Researcher: The target is a DUF1877 family protein from Bacillota, with this sequence: MSLIVSIIKKNNIIVDTELLEAQVPEPHNNLFGFESYREKLWGMDTINELGCELIFSLKGTNIYAFDEDLDKLRSEFLILLDNLDVIQLHIGDYRDFIEFAAGNALEMIKIALTEKDKVGIAIW

The starting design is an 81-residue minibinder: SEKSEKFKLMAEVFDIEKKIFEAFEEGDKEAIRKYVKQVIKVMKKLQSSPEQVEEFFNDMATDFSEEEAEVLKELFPELFN

This is the structural model for those sequences.
Amino acid sequence: MSLIVSIIKKNNIIVDTELLEAQVPEPHNNLFGFESYREKLWGMDTINELGCELIFSLKGTNIYAFDEDLDKLRSEFLILLDNLDVIQLHIGDYRDFIEFAAGNALEMIKIALTEKDKVGIAIW
Amino acid sequence: SEKSEKFKLMAEVFDIEKKIFEAFEEGDKEAIRKYVKQVIKVMKKLQSSPEQVEEFFNDMATDFSEEEAEVLKELFPELFN
Repeated sequence: MSLIVSIIKKNNIIVDTELLEAQVPEPHNNLFGFESYREKLWGMDTINELGCELIFSLKGTNIYAFDEDLDKLRSEFLILLDNLDVIQLHIGDYRDFIEFAAGNALEMIKIALTEKDKVGIAIW
Repeated sequence: SEKSEKFKLMAEVFDIEKKIFEAFEEGDKEAIRKYVKQVIKVMKKLQSSPEQVEEFFNDMATDFSEEEAEVLKELFPELFN
């Protein structure tokens, strides 16, 4: 199964996460790549060296980011976008996909932040 | 824009991949062949090299069951390494 970025609710919260996800503007969506991308892209050493610890954790686990971790995850994706040239040196063929997927996550996080007291982000 | 068009083509690639999954569930080999050819056509619009196409299909196969991935490799041996 392919990886996706989703808006998830906190425990005991009533919220329509599908309605929130529908706000993601074109051309962005919830795609985050194939399962092999956990090790190949998100979990490569360069990601960890840039300080993207949450993204790097996809190598061995899923991301469930609430509260301050939601802000941290946003910052990590912004770091990726600021460093595409460095990443390209290590996995060049995937630069455009990484840019697309980081954009997908950032648009989803932007929406989740409007309801930060109720929701967070899963990447799984 | 050029970036926006590139992203739409990438979304299309993954949308077609979902159709390949559906074709496997239905046992529809003709549909599988059709959609694989469509993915390659979209990847050519993205200016993908033959090596990039091969790598994409090897990566996509990790999303299938072992049995489904083996069928895909038998149908399109030229796409896998």

Where does it sit?

Modeller: Its helices 1 and 3 cover an aromatic patch formed by target F34, Y37, Y94, F97 and F100. Around that lie the target's N-terminus, its P27 loop, K40 and the acidic D93, D96 and E99. All structures and binding outcomes here are computed, not measured. Each step is compared with the parent sequence, the best design so far.

Researcher: Binder M10 rests on target D96, F97 and F100, and binder M60 on target F34. Do M10W and M60W weaken binding?

Modeller: Yes, they are predicted to. W10 keeps both target phenylalanines but loses D96, while W60 stays on target F34. The indoles may be too bulky, though neither can be blamed alone.

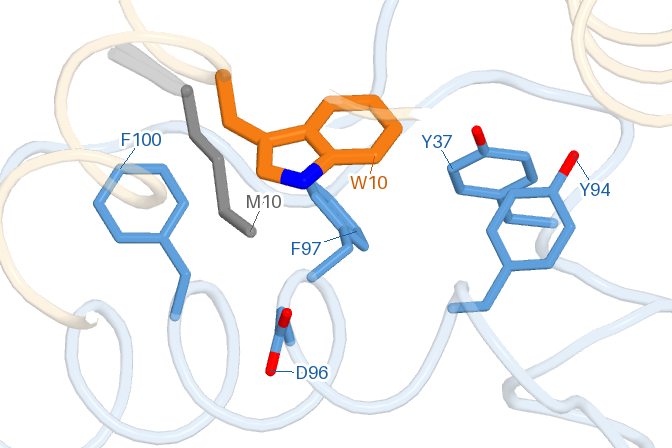
M10W near target D96, F97 and F100, with the old side chain gray, the new one orange and target residues blue. Each close-up shows one of several predicted models, with close polar atoms joined by dashes; only those that persist from model to model count as bonds in the text.

Researcher: Binder A11 only grazes target N29, L31 and F100. How would A11S fare against the parent sequence?

Modeller: Likely far better, and the mutation is kept. S11 hydrogen-bonds to target N29, and binder F14 gains contact with target S2. A small hydroxyl probably satisfies the polar loop without crowding it.

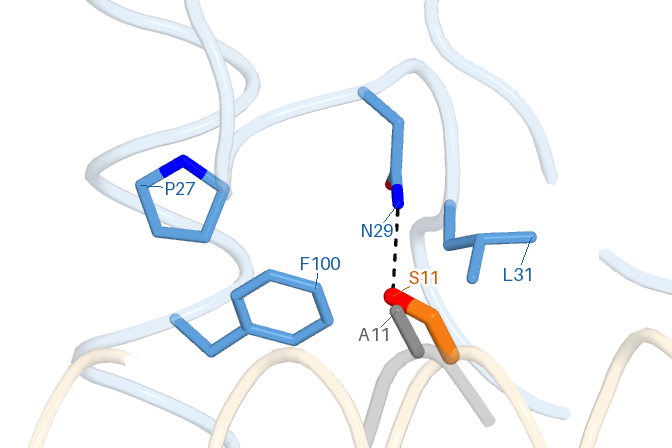
A11S beside target N29, L31 and F100.

Researcher: Binder K3 pairs with target E99, F14 nestles among target S2, L31, G33, F34 and F97, and E55 bonds to target K40 and Y94. Would K3A, F14S and E55R change binding?

Modeller: Yes, predicted binding is weaker. A3 loses the salt bridge, R55 forms one with target D93, and S14 reaches only target N29 and L31. Removing the large ring plausibly costs more than the new polar bonds repay.

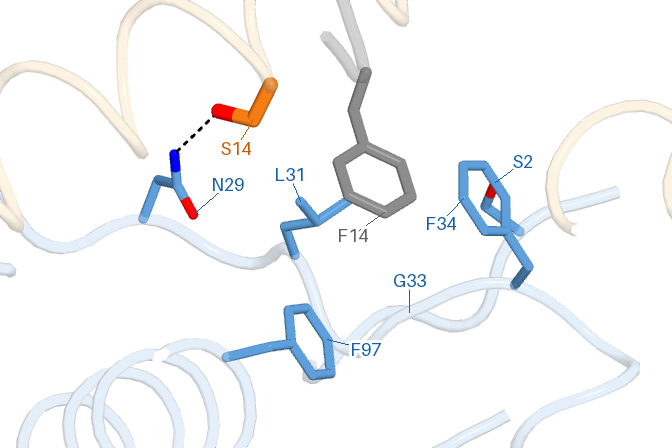
F14S among target N29, L31, F34 and F97.

Researcher: Binder K6 pairs with target D96, F7 lies against target P27, H28, E99 and F100, and D63 meets target M1, S2, F34 and the E35 backbone. Do K6R, F7V and D63I weaken binding?

Modeller: Yes, greatly, by prediction. No reliable bound arrangement emerges, so contacts cannot explain it. Disturbing both helices at once may be too much.

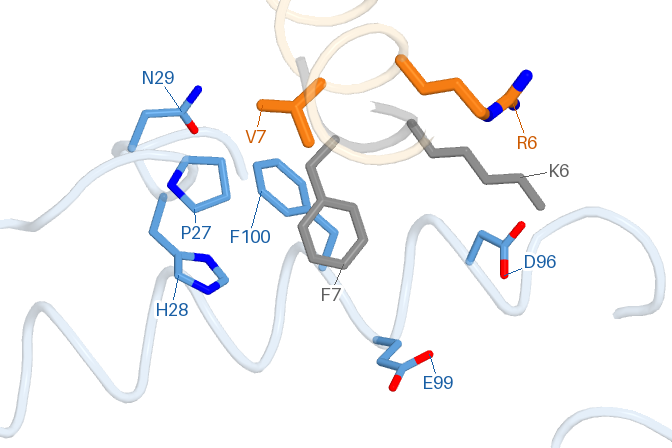
F7V and K6R near target P27, H28, D96 and F100.

Researcher: With binder F7 in that same niche and M60 on target F34, how would F7Y with M60R fare?

Modeller: Likely far worse than the parent sequence. Y7 keeps target P27, H28 and F100 but loses E99, and R60 stays on target F34. A charge against that hydrophobic ring may be costly, though this step cannot separate the mutations.

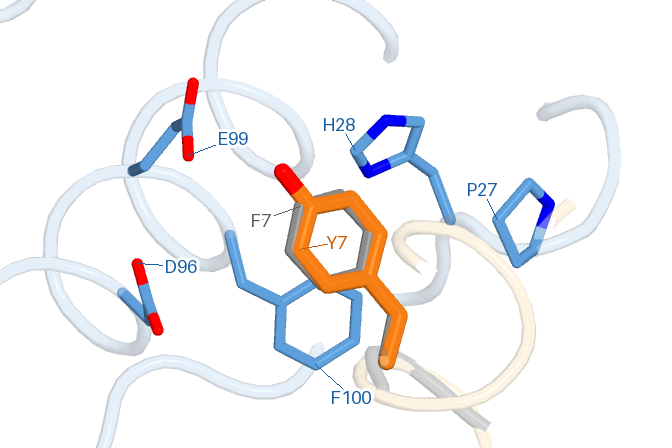
F7Y beside target P27, H28, E99 and F100.

Researcher: Binder F7 and F14 cover the aromatic patch, and F21 touches target M1. Would F7N, F14T and F21A make the design bind differently?

Modeller: Yes, it is expected to bind far more weakly. The binder has no dependable placement, presumably because helix 1 loses so much hydrophobic surface.

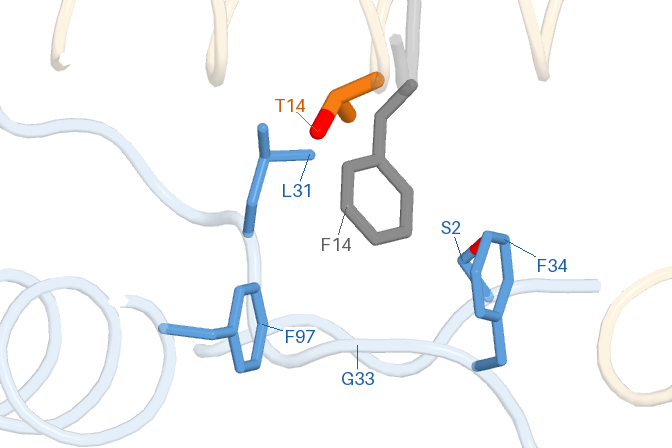
F14T, laid onto the earlier design's pose, near target L31, F34 and F97.

Researcher: Binder Q52 hydrogen-bonds to target D93, while E74 in helix 4 has no lasting target contact. Do Q52K and E74G weaken binding?

Modeller: No, they strengthen predicted binding, and both carry forward. K52 forms a salt bridge with target D93, while G74 stays out of contact. The charge pair is the likelier cause, though it is not tested alone.

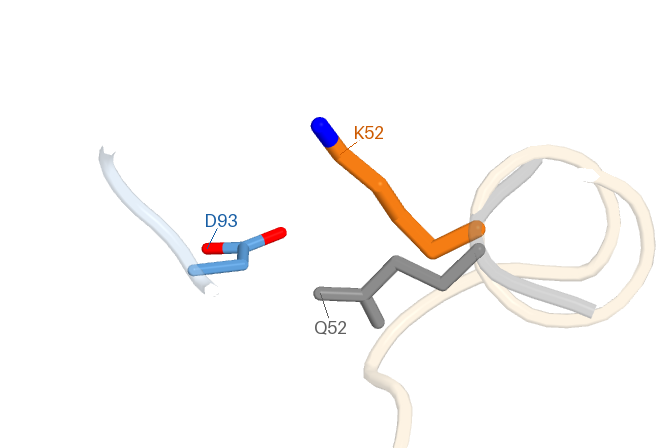
Q52K beside target D93.

Researcher: Binder F21 leans on target M1. Were it to become F21W, how would the design fare?

Modeller: Likely on par with the parent sequence, so F21 stays. W21 touches the same methionine, and the larger ring seems to add little.

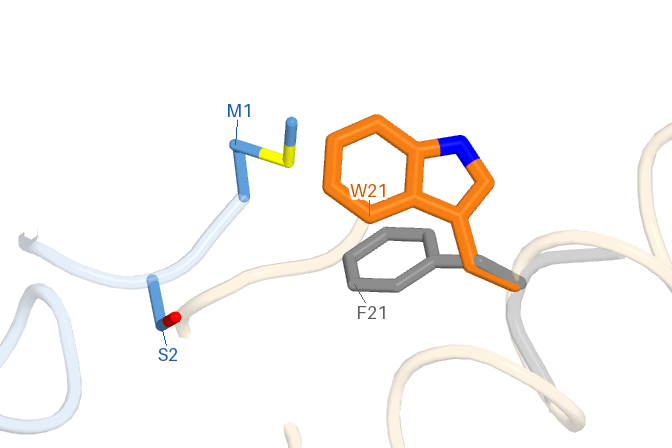
F21W near target M1 and S2.

Researcher: Would F7Y alone, at the binder's contact with target P27, H28, E99 and F100, change binding?

Modeller: No, essentially not in the prediction, and F7 stays. Y7 retains all but target E99. This tolerance points to M60R as the earlier problem, although the parent sequence has since changed.

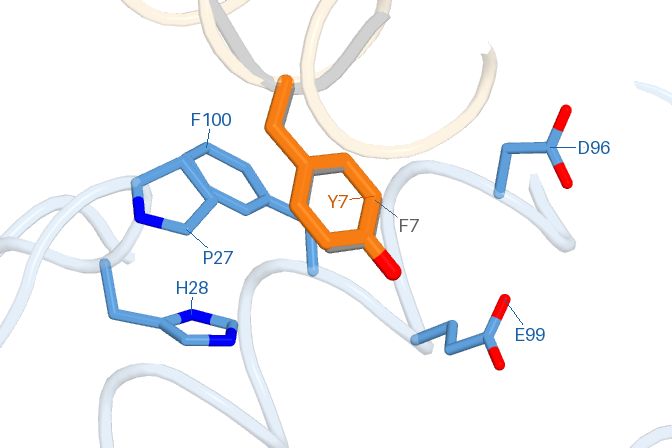
F7Y against target P27, H28 and F100.

Researcher: Binder E17 lies on target F34, and Q47, in a binder loop, brushes target D93. Do E17H and Q47I weaken binding?

Modeller: Yes, modelled binding weakens. H17 still meets target F34, and I47 has no stable partner. Binder D59 and T62 lose hydrogen bonds to target S36, suggesting that helix 3 sits less well.

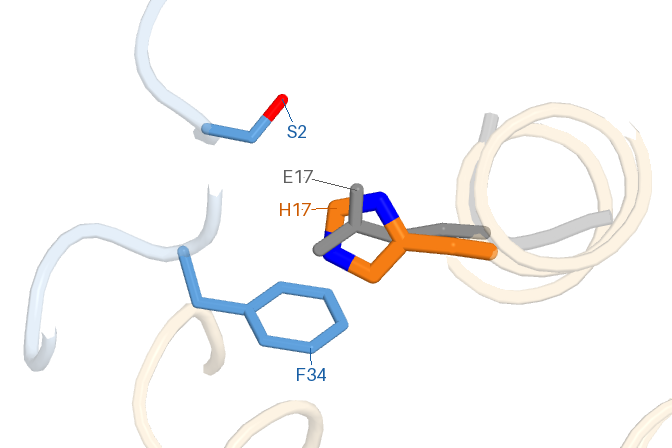
E17H beside target S2 and F34.

Researcher: Binder D59 touches target F34 and Y37, hydrogen-bonds to S36 and Y94, and pairs with K40. Binder S4 skims target P27, and S48 has no settled contact. How would S4I, S48H and D59V fare?

Modeller: Likely worse. I4 rests on target P27 and H48 remains free. V59 touches target Y37 and K40 but cannot make the carboxylate's polar bonds, which is probably the main loss.

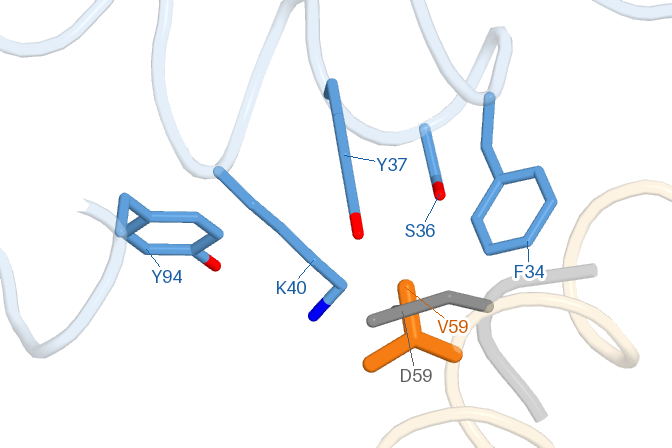
D59V among target S36, Y37, K40 and Y94.

Researcher: Binder D59 holds that network, K3 pairs with target E99, and V13 grazes target F34. Would K3Y, V13M and D59Y alter binding?

Modeller: Yes, it is computed to weaken. Y3 moves to target H28, and M13 finds no firm contact. Y59 touches target Y37 and K40 and bonds to S36 through its own backbone. The aromatic contacts apparently do not replace the original charge pairs.

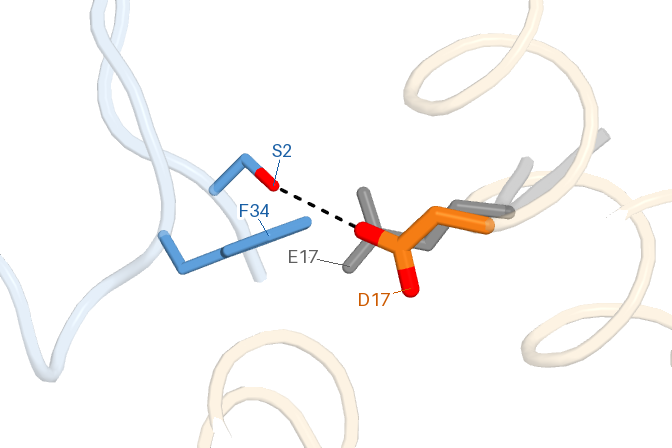
E17D beside target S2 and F34.

Researcher: Between those two D59 variants in the order of steps comes E17D, from the same parent sequence. Does shortening binder E17, which lies on target F34, weaken binding?

Modeller: Yes, it is predicted to. D17 leaves target F34 for a hydrogen bond to target S2, and binder D59 loses its bond to target S36. That trade seems unfavorable in this parent sequence, so neither E17D nor the D59Y set that follows it is kept.

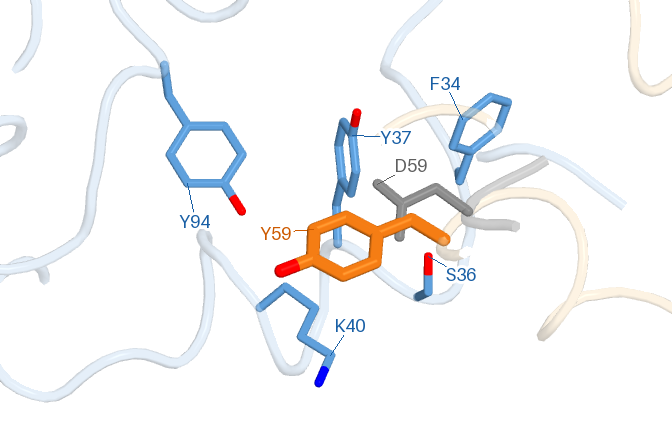
D59Y among target S36, Y37, K40 and Y94.

Researcher: Binder M10 touches target D96, F97 and F100, F56 touches target F34, and E67 has no regular partner. Do M10F, F56M and E67D weaken binding?

Modeller: No, predicted binding strengthens, and all three are kept. F10 and M56 retain those partners, D67 stays free, and binder V13 settles onto target F34. Phenylalanine may suit the aromatic patch without tryptophan's bulk, but no mutation earns the credit alone.

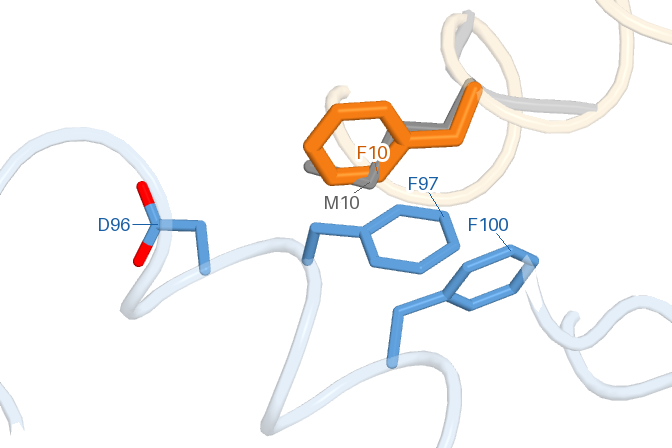
M10F against target D96, F97 and F100.

Researcher: Binder E55 pairs with target K40 and hydrogen-bonds to Y94. How would E55D fare?

Modeller: Likely on par, so E55 remains. The shorter D55 loses both bonds, which suggests they are dispensable, perhaps because binder D59 engages the same residues.

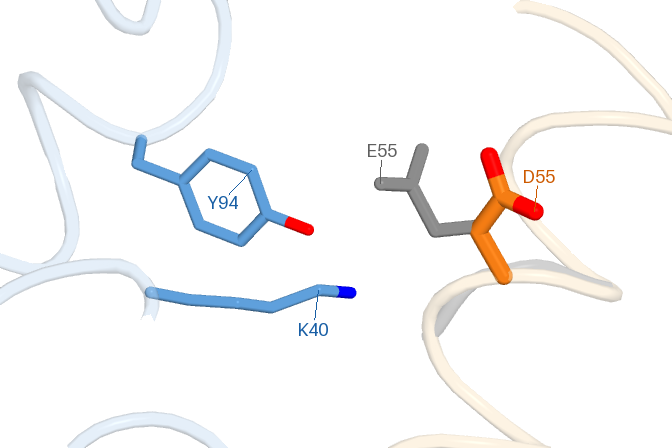
E55D near target K40 and Y94.

Researcher: Binder E17 lies on target F34, while E22 and A61 make no sustained contact. Would E17D, E22K and A61L change binding?

Modeller: No, predicted binding is about the same, and none is adopted. D17 only brushes target S2 and F34, and the others stay uninvolved. The cost of E17D seems to depend on the surrounding sequence.

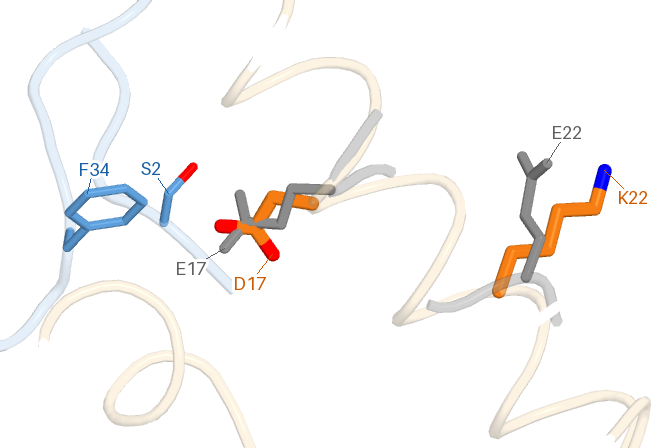
E17D and E22K with target S2 and F34.

Researcher: Binder K3 pairs with target E99, F7 spans target P27, H28, E99 and F100, and M56 meets target F34. Do K3R, F7N and M56W weaken binding?

Modeller: Yes, sharply, in the prediction. R3 hardly reaches target E99, N7 keeps only F100, and binder K52 loses target D93. W56 stays on target F34 and adds a hydrogen bond to Y37. Losing the ring at binder position 7 is a plausible cause, since every variant without it fares far worse, though always alongside other mutations.

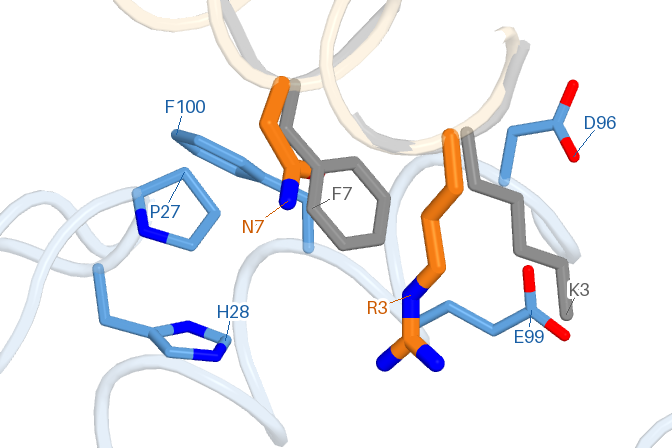
F7N and K3R near target P27, H28, E99 and F100.

Researcher: Binder F14, E17 and D63 all touch target F34, with D63 also bonding to the target backbone at M1 and E35. How would F14M, E17D and D63L fare?

Modeller: Likely far worse. M14 touches target L31, G33, F97 and F100, D17 bonds to the target M1 backbone, and L63 meets target M1 and E35 without hydrogen bonds. All three leave target F34, which probably compounds the lost polar anchoring.

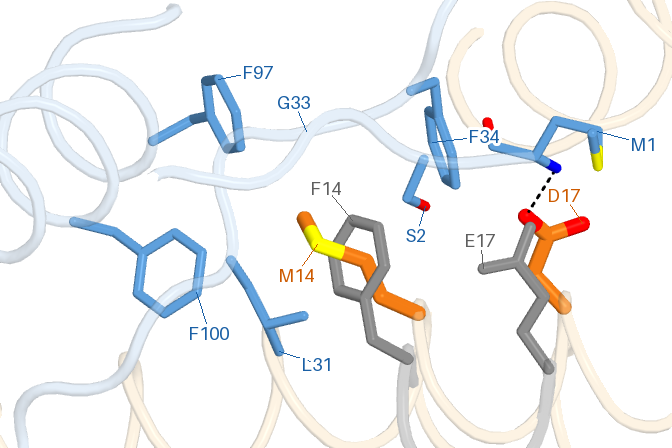
F14M and E17D among target M1, L31, F34 and F97.

Researcher: Which design is best overall?

Modeller: The one carrying M10F, A11S, Q52K, F56M, E67D and E74G, predicted to bind far better than the start, with a confidently modelled interface: SEKSEKFKLFSEVFDIEKKIFEAFEEGDKEAIRKYVKQVIKVMKKLQSSPEKVEEMFNDMATDFSEDEAEVLKGLFPELFN

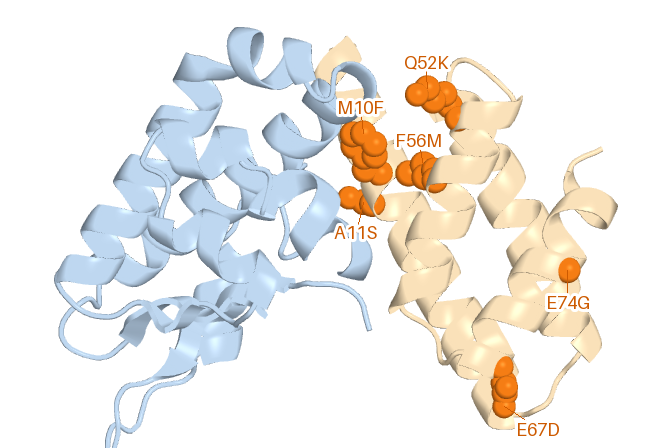
The final complex, with the target pale blue, the binder pale orange and side chains that differ from the start as orange spheres.

Researcher: What does this target want from a binder?

Modeller: On binder helix 1, the predictions favor aromatic rings at 7, 10 and 14 over target F34, F97 and F100, with tyrosine tolerated at 7. Serine at 11, bonding to target N29, is the clearest single gain. On helix 3, they favor lysine at 52 opposite target D93, methionines at 56 and 60 against target F34, and aspartates at 59 and 63 for the polar groups around it.

They disfavor sets of mutations that strip the rings from binder positions 7 or 14, make 59 or 63 hydrophobic, or put arginine at 60. Binder positions 21 and 55 appear to accept conservative changes.